Side-Chain Chemistry at a Helical Surface of an Aphanomyces Peptidylprolyl Isomerase

The target was a protein from Aphanomyces annotated as a peptidylprolyl isomerase, the enzyme class that interconverts the cis and trans forms of the peptide bond preceding proline; the chain used may be only one domain of it. The site poses a mixed chemical problem. Aromatic and aliphatic side chains offer greasy surface, but arginines, a lysine and glutamates lie among them, and a neighboring loop adds a proline and small polar residues. A binder must cover the greasy patches without leaving charges unanswered. Both the complexes and the binding outcomes described here were computed from models, not measured.

Target sequence: MSERMAAAKDESFVAVKVQLAARWKDMGNASFKAKEFRRAMAHYEQGLRLLEVPPSCTYSPDELASVGPVAATLHVNIAACLLNGATFQNRACVDHCTKAIQYDPLNVKARYRRSQAYMKDKEFTLAKQDLADALRMDPSNGTLRACIVILVVNTL

Starting binder sequence: MKRSLSDEEFEQLIDALEEMAKSEAAKKSAKEVREMFEEAKKSGAGYEELYEKASRALLKALKSLVKELEEA

The starting binder was a 72-residue helical miniprotein. Its first helix lay near target Trp24, Arg49 and Pro54, while its third ran along target Phe13, Val16, Leu20 and Arg23. Each design below was built from the working design, the best predicted so far, and replaced it only if predicted to bind better.

1. The first design combined the changes Leu5Ile and Leu65Pro. In the starting binder, Leu5, in the loop before the first helix, lay against target Phe13, and Leu65, on the third helix, covered target Leu20. Carrying both changes, the binder was probably a weaker one than the working design, which was kept. The model gave no reliable placement for either new side chain, so no new contacts can be described. Proline fits poorly within a helix and may have been the main problem, but the pair did not separate the two effects.

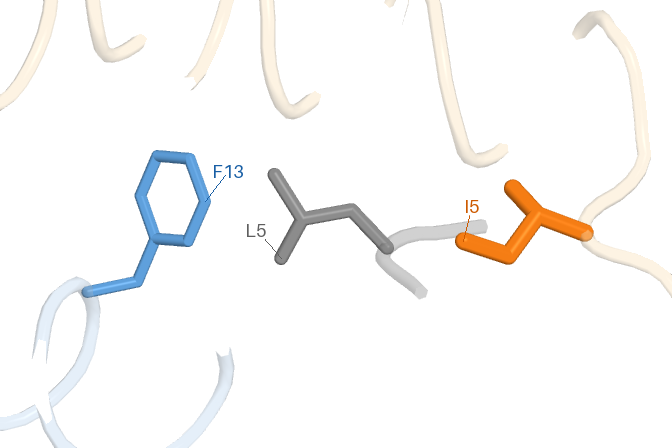
Close-up of Leu5Ile laid onto the earlier pose, with the old side chain in gray, the new one in orange and target Phe13 in blue. Here and below, any dashes link polar atoms that lie close in one sampled model; the text follows the consensus of the predictions, so the two can differ.

2. The second design carried Ala16Val, Leu59Phe and Val66Leu. Binder Ala16, on the first helix, only grazed target Leu50; on the third helix, Leu59 met target Ser12 and Phe13, and Val66 met target Gln19 and Leu20. The binder bearing these changes was predicted to stick to the target better than the working design, and all three were carried forward. Binder Val16 now reached target Trp24 as well as Leu50, Phe59 added target Val16 to its contacts, and Leu66 kept those of its predecessor. Greater hydrophobic bulk probably helped, though the shares of the three cannot be separated.

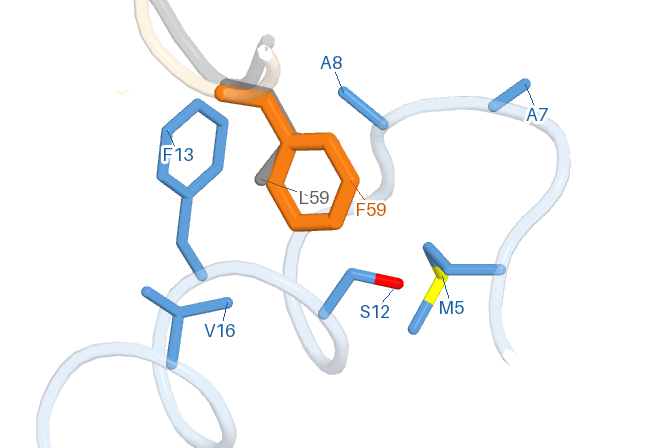
Close-up of Leu59Phe, with target Ser12, Phe13 and Val16 among the residues drawn.

3. Leu65Pro was next made alone. Leu65 now had only a marginal contact with target Leu20. When the change was introduced into the working design, predicted binding was greatly weakened, and the change was dropped. The proline had no dependable modeled position against the target. With so little contact to lose, the likelier cause was damage to the helix itself, since proline lacks the backbone hydrogen that helical hydrogen bonding uses.

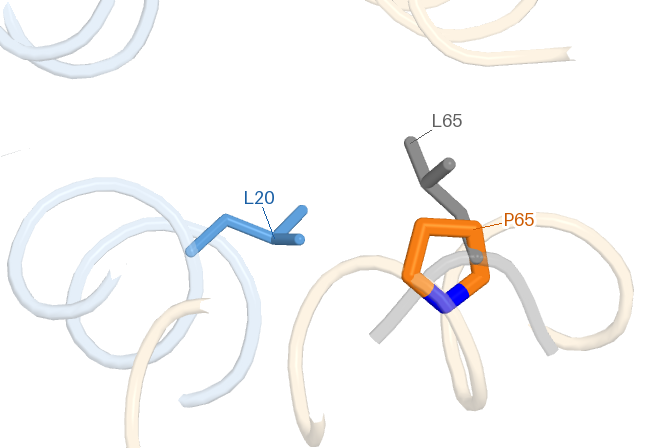
Close-up of Leu65Pro laid onto the earlier pose, with target Leu20.

4. This design paired Arg3Lys, in the leading loop, with Leu66Ala, on the third helix. Arg3 had no lasting contact with the target, whereas Leu66 lay against target Gln19 and Leu20. Against the working design, the pair likely lost on binding, and Leu66 and Arg3 were retained. Neither replacement could be placed reliably. Alanine is much smaller than leucine and would cover less of target Leu20, which is a plausible reason, although Arg3Lys was present too.

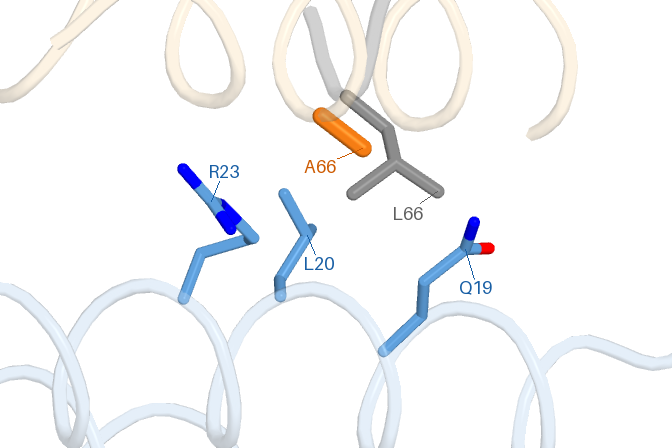
Close-up of Leu66Ala, with target Gln19, Leu20 and Arg23.

5. Two changes were made here, Leu5Met and Met20Gln. Leu5 touched target Phe13, and Met20, on the first helix, lay against target Trp24. By prediction, the substituted binder outperformed the working design, and both changes were carried forward. Met5 kept its contact with Phe13, while Gln20 kept Trp24 and added target Gln46; binder Glu9 also came to touch target Val53. An amide side chain may suit the polar Gln46 better than methionine does, but this design did not isolate that effect from the change at position 5.

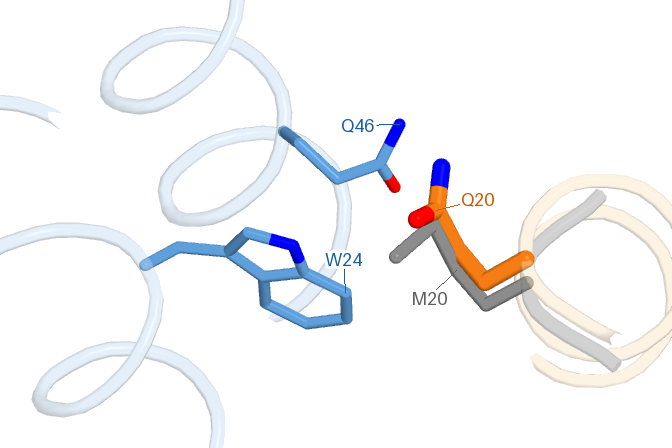
Close-up of Met20Gln, with target Trp24 and Gln46.

6. Three changes were combined: Met5Arg, Glu19Asp and Phe59Met. Met5 lay on target Phe13, Glu19 formed a salt bridge with target Arg49, and Phe59 touched target Ser12, Phe13 and Val16. For the binder in complex with the target, the set was predicted to be affinity-neutral, and the working design stood. Arg5 left Phe13 for target Cys57 and a salt bridge with target Glu63, while binder Leu13 came to touch Phe13. Asp19 and Met59 kept the contacts of the residues they replaced. The new ion pair perhaps offset the lost hydrophobic contact, but the three effects remain entangled.

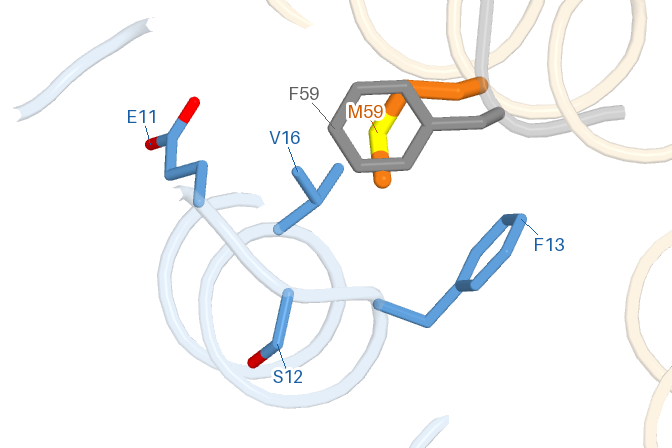
Close-up of Phe59Met, with target Glu11, Ser12, Phe13 and Val16.

7. Ser4Glu, in the leading loop, was joined to Leu69Lys, near the end of the third helix. Ser4 had no lasting target contact; Leu69 covered target Arg23 and Trp24. Carrying these changes, the binder was probably far weaker than the working design, and neither was kept. Glu4 merely brushed target Phe13, Lys69 still lay along Arg23 and Trp24, and binder Gln12 gained a contact with target Pro54. The list of contacts therefore hardly explains the size of the loss. Placing a positive lysine beside the positive Arg23 is one likely contributor.

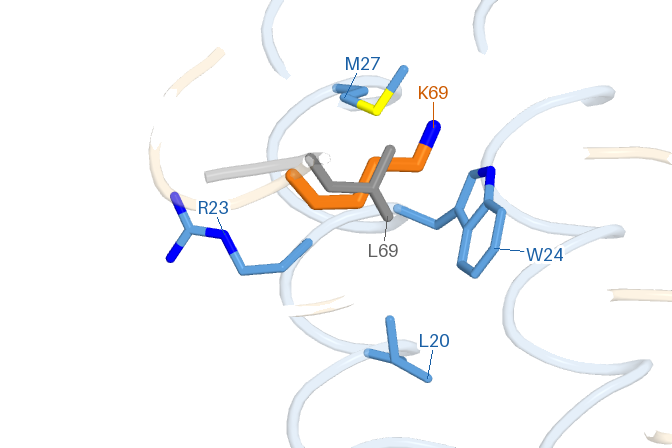
Close-up of Leu69Lys, with target Leu20, Arg23, Trp24 and Met27.

8. On the first helix, Glu8Asp was combined with Gln12Asp. Glu8 touched target Pro54, and the side chain of Gln12 hydrogen-bonded to the target backbone at Arg49 and Glu52. The binder bearing both changes was predicted to stick to the target much worse than the working design, which was retained. Asp8 stayed against Pro54, but Asp12 only grazed that proline and lost the backbone hydrogen bonds; binder Glu9 also lost target Val53. The shorter aspartate at position 12 probably could not replace glutamine's hydrogen bonding.

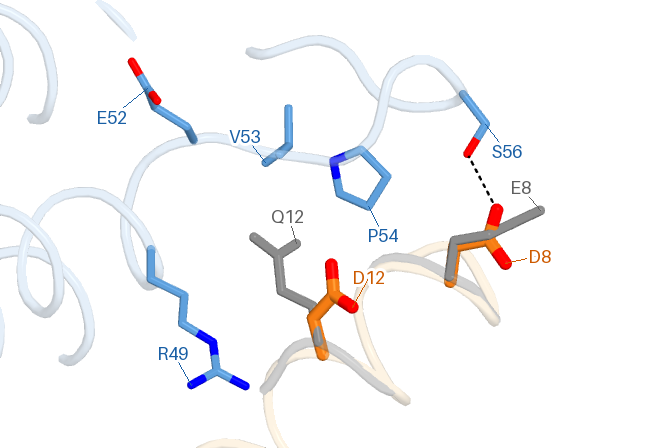
Close-up of Gln12Asp and Glu8Asp, with target Arg49, Glu52, Val53, Pro54 and Ser56.

9. Glu8Asp was tried again, now with Glu19Asp and with Gln12 intact. Glu8 lay on target Pro54, and Glu19 was paired with target Arg49. When the two changes were introduced into the working design, predicted binding was improved, and both were carried forward. Asp8 kept Pro54 and gained a hydrogen bond to target Ser56, while Asp19 preserved the salt bridge. That added hydrogen bond is the clearest candidate for the gain, though position 19 changed at the same time. The result also makes Glu8Asp an unlikely culprit in the preceding loss.

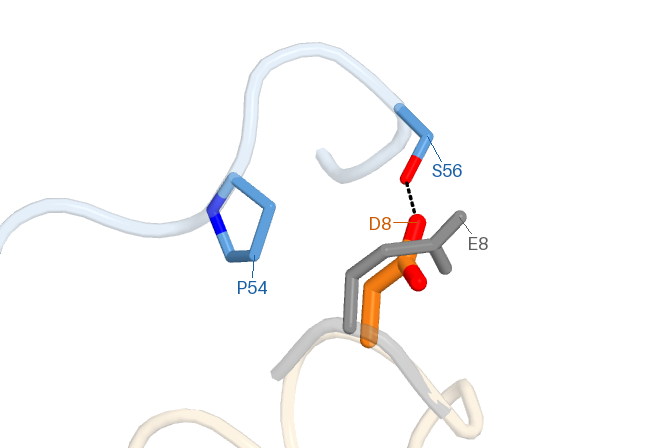
Close-up of Glu8Asp, with target Pro54 and Ser56.

10. A single change, Met5Leu, restored the starting residue in the leading loop. Met5 rested on target Phe13. Against the working design, the change likely tied on binding, and Met5 was kept. Leu5 made the same contact, as expected of another hydrophobic side chain. The tie hints that Met20Gln, not Leu5Met, supplied most of the earlier gain from that pair, although the surrounding binder had since changed.

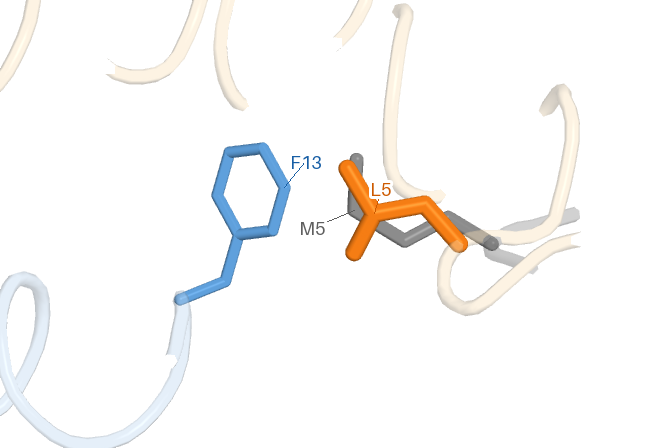
Close-up of Met5Leu, with target Phe13.

11. This design joined Gln20Arg, on the first helix, to Leu58Ser, on the third. Gln20 touched target Trp24 and Gln46, and Leu58 lay against target Phe13. By prediction, the substituted binder fell far short of the working design, and both changes were discarded. Neither new side chain had a trustworthy modeled placement. Small, polar serine would be a poor substitute for leucine beside Phe13, which may account for part of the loss; the share due to Gln20Arg is unknown.

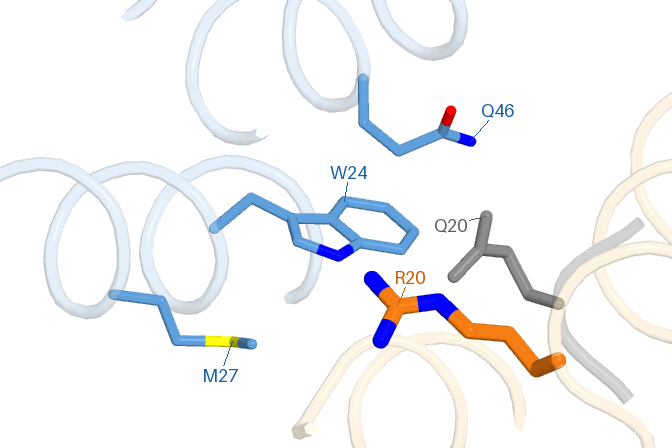
Close-up of Gln20Arg laid onto the earlier pose, with target Trp24, Met27 and Gln46.

12. Position 65 was changed once more, this time by Leu65His alone. Leu65 sat against target Leu20. For the binder in complex with the target, the change was predicted to be affinity-enhancing, and it was carried forward. His65 kept the contact with Leu20. Elsewhere, Gln20 gained hydrogen bonds to target Trp24 and to the backbone of target Gln46, while losing its looser contact with the Gln46 side chain, and Glu9 gained target Pro54. Gln12 lost its hydrogen bond to the backbone of Arg49, and the backbone of Leu69 lost one to Arg23. These mixed shifts do not clearly explain the gain. Histidine, unlike proline, is at least compatible with a helix.

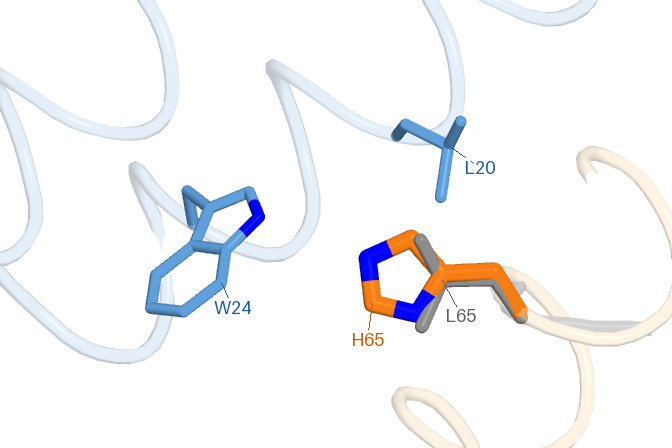
Close-up of Leu65His, with target Leu20 and Trp24.

13. Glu9Val, Gln20Met and Leu62Val were introduced together. Glu9 touched target Pro54 and Cys57; Gln20 hydrogen-bonded to target Trp24 and Gln46 and lay against Trp24 and Leu50; Leu62, on the third helix, covered target Phe13 and Leu20. Carrying all three changes, the binder was probably far weaker than the working design, which was kept. None of the new side chains could be placed with assurance. Methionine cannot supply the hydrogen bonds of glutamine's amide, a likely part of the loss, but the other two changes may also have contributed.

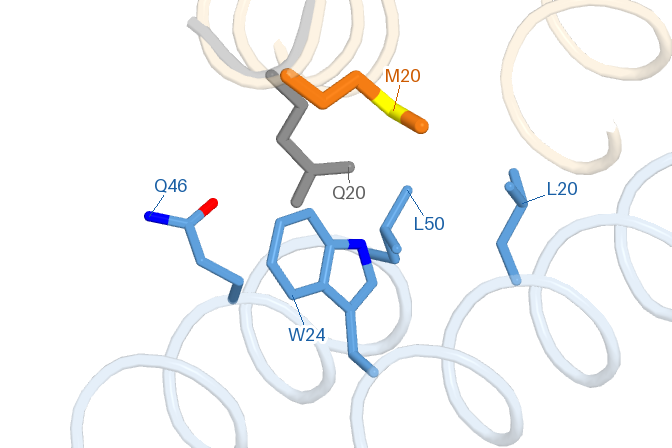
Close-up of Gln20Met laid onto the earlier pose, with target Leu20, Trp24, Gln46 and Leu50.

14. Three changes fell toward the edge of the interface: Ser55Asn and Arg56Lys, on the third helix, and Ala72Gln, at the chain's end. Ser55 skimmed target Phe13, and the other two had no lasting target contact. The binder bearing these changes was predicted to stick to the target about as well as the working design, which was left unaltered. Asn55 still skimmed Phe13, Lys56 remained free of the target, and Gln72 just reached target Met27. Such slight contacts probably carried little weight.

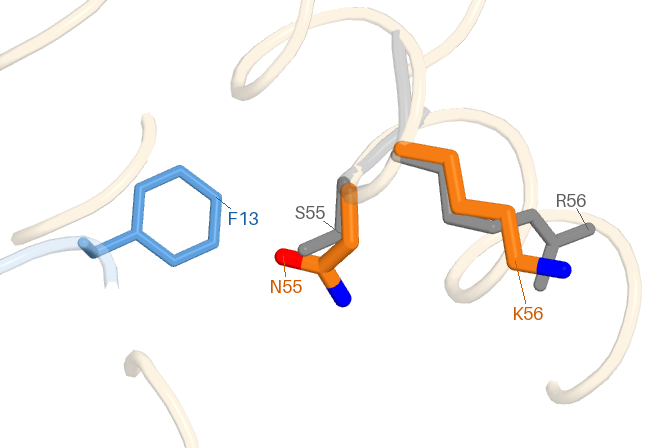
Close-up of Ser55Asn and Arg56Lys, with target Phe13.

15. Phe59Met returned, now paired with Leu69Asp. Phe59 touched target Glu11, Ser12, Phe13 and Val16, and Leu69 covered target Arg23 and Trp24. When the pair was introduced into the working design, predicted binding was severely weakened, and both changes were dropped. Met59 kept only Phe13 and Val16. Asp69 formed a salt bridge with Arg23, but the binder shifted on the target, and Asp8, Glu9 and Gln12 lost contacts around Glu52 and Pro54. Because Phe59Met had earlier been part of a tie, Leu69Asp is the stronger suspect: an ion pair probably did not repay the loss of a hydrophobic side chain beside Trp24.

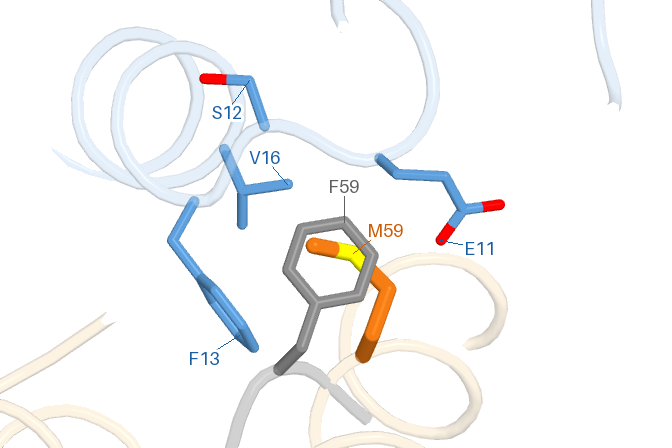
Close-up of Phe59Met, with target Glu11, Ser12, Phe13 and Val16.

16. Ser23Thr was a single change in the loop after the first helix, where Ser23 had no lasting target contact. Against the working design, it likely tied on binding, and serine was kept. Thr23 also stayed clear of the target, although Gln20 regained a contact with the side chain of target Gln46. The tie fits a small, conservative change made away from the interface.

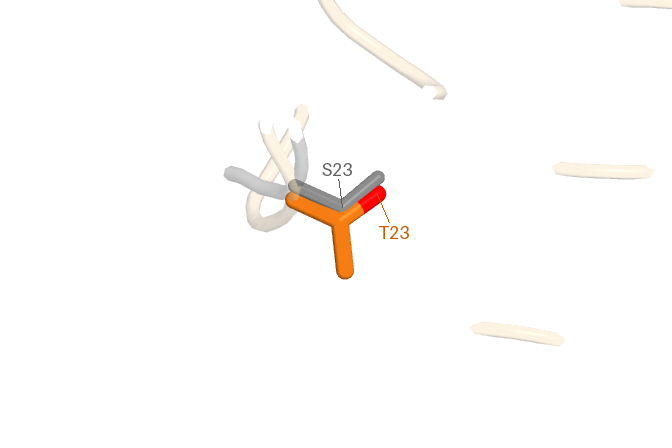
Close-up of Ser23Thr, with no target residue near enough to be drawn.

17. Ser55Asn was tested again, together with Ser64Gln, also on the third helix. Ser55 skimmed target Phe13, and Ser64 had no lasting target contact. By prediction, the substituted binder matched the working design, which remained in place. Asn55 again skimmed Phe13, Gln64 made no steady contact, and Gln20 again touched Gln46. Both positions probably tolerate polar residues because neither relies on close contact.

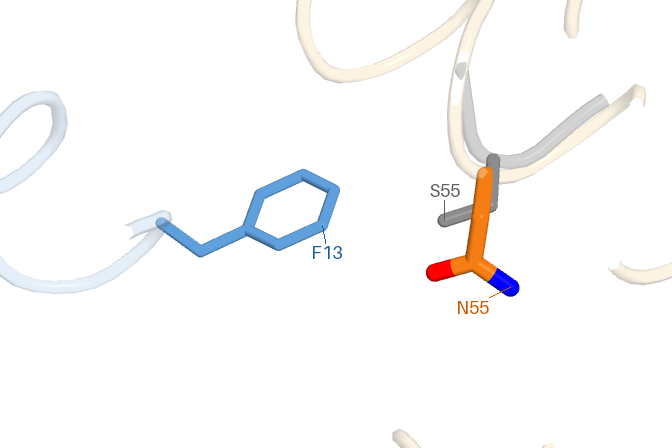
Close-up of Ser55Asn, with target Phe13.

18. Met5Leu was repeated, now with His65 present. Met5 still lay on target Phe13. For the binder in complex with the target, the change was again predicted to be affinity-neutral, and Met5 was retained. Leu5 met Phe13 as before. The repeated tie suggests that either flexible hydrophobic side chain can fill this place.

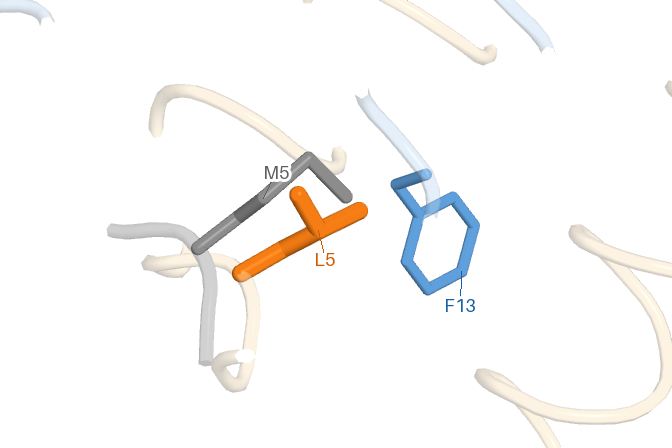
Close-up of Met5Leu, with target Phe13.

19. Arg3Lys was combined with Lys63Asp, on the third helix. Arg3 now formed a salt bridge with target Glu63, while binder Lys63 was paired with target Glu11 and lay along target Val16. Carrying both changes, the binder was probably far weaker than the working design, and neither was adopted. No dependable positions were modeled for the new side chains. Lys63Asp would set a negative charge near the negative Glu11, a likely source of much of the loss, whereas Arg3Lys preserves the positive charge; still, the two were not tested apart.

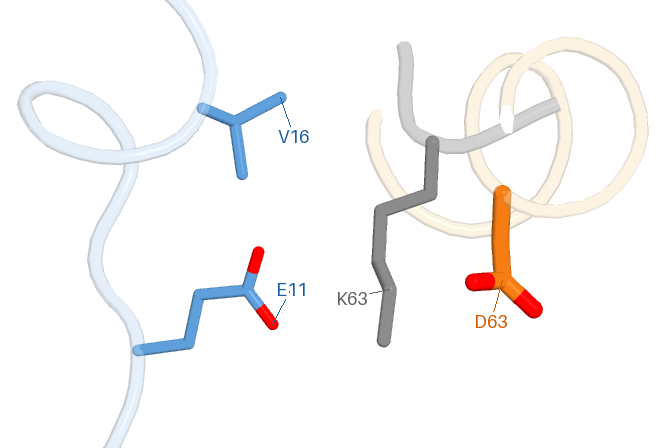
Close-up of Lys63Asp laid onto the earlier pose, with target Glu11 and Val16.

The best design overall was therefore the one formed when Leu65His was adopted. It differed from the starting binder by Leu5Met, Glu8Asp, Ala16Val, Glu19Asp, Met20Gln, Leu59Phe, Leu65His and Val66Leu, and was predicted to bind far better.

Final binder sequence: MKRSMSDDEFEQLIDVLEDQAKSEAAKKSAKEVREMFEEAKKSGAGYEELYEKASRALFKALKSHLKELEEA

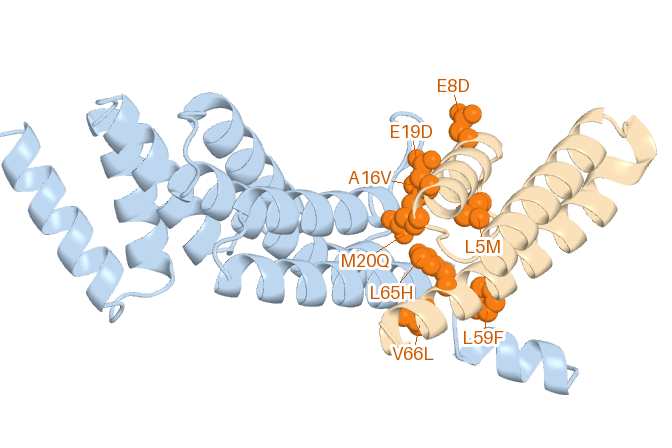
The whole final complex, with the target in pale blue, the binder in pale orange and the side chains that differ from the start shown as orange spheres.

Taken together, the predictions favored a binder whose third helix presents a hydrophobic face to the target. Leu58, Phe59 and Leu62 gathered around target Phe13, Leu66 covered target Leu20, and Leu69 lay beside target Trp24. Small or polar replacements at 58, 66 and 69 appeared only in losing designs, always with a companion change, so they are best avoided rather than proven harmful. Phenylalanine at 59 came in with a gain, yet methionine there was also part of a tie. Position 5 accepted methionine or leucine equally well against Phe13. Position 65 called for a residue compatible with a helix: histidine was favored over leucine, and proline was strongly disfavored.

The first helix needed more polar chemistry. Glutamine at 12 suited the target backbone near Arg49 and Glu52, and aspartate there was probably harmful. Glutamine at 20 suited the mixed surface of Trp24 and Gln46; arginine and a return to methionine occurred only in losing combinations. Aspartate at 8 could reach Ser56 beside Pro54, and an acidic residue at 19 answered Arg49, with aspartate and glutamate both able to do so. A modest hydrophobic residue at 16, near Trp24 and Leu50, was part of a favored set.

Charge has to be matched to its surroundings. The predictions favored a positive residue at 63 facing Glu11, and probably one at 3 facing Glu63, while a charged residue of either sign at 69 accompanied a large loss, even when it formed a salt bridge with Arg23. Positions 23, 55, 56, 64 and 72 tolerated the conservative or polar changes tried, and seem to offer little to gain or lose.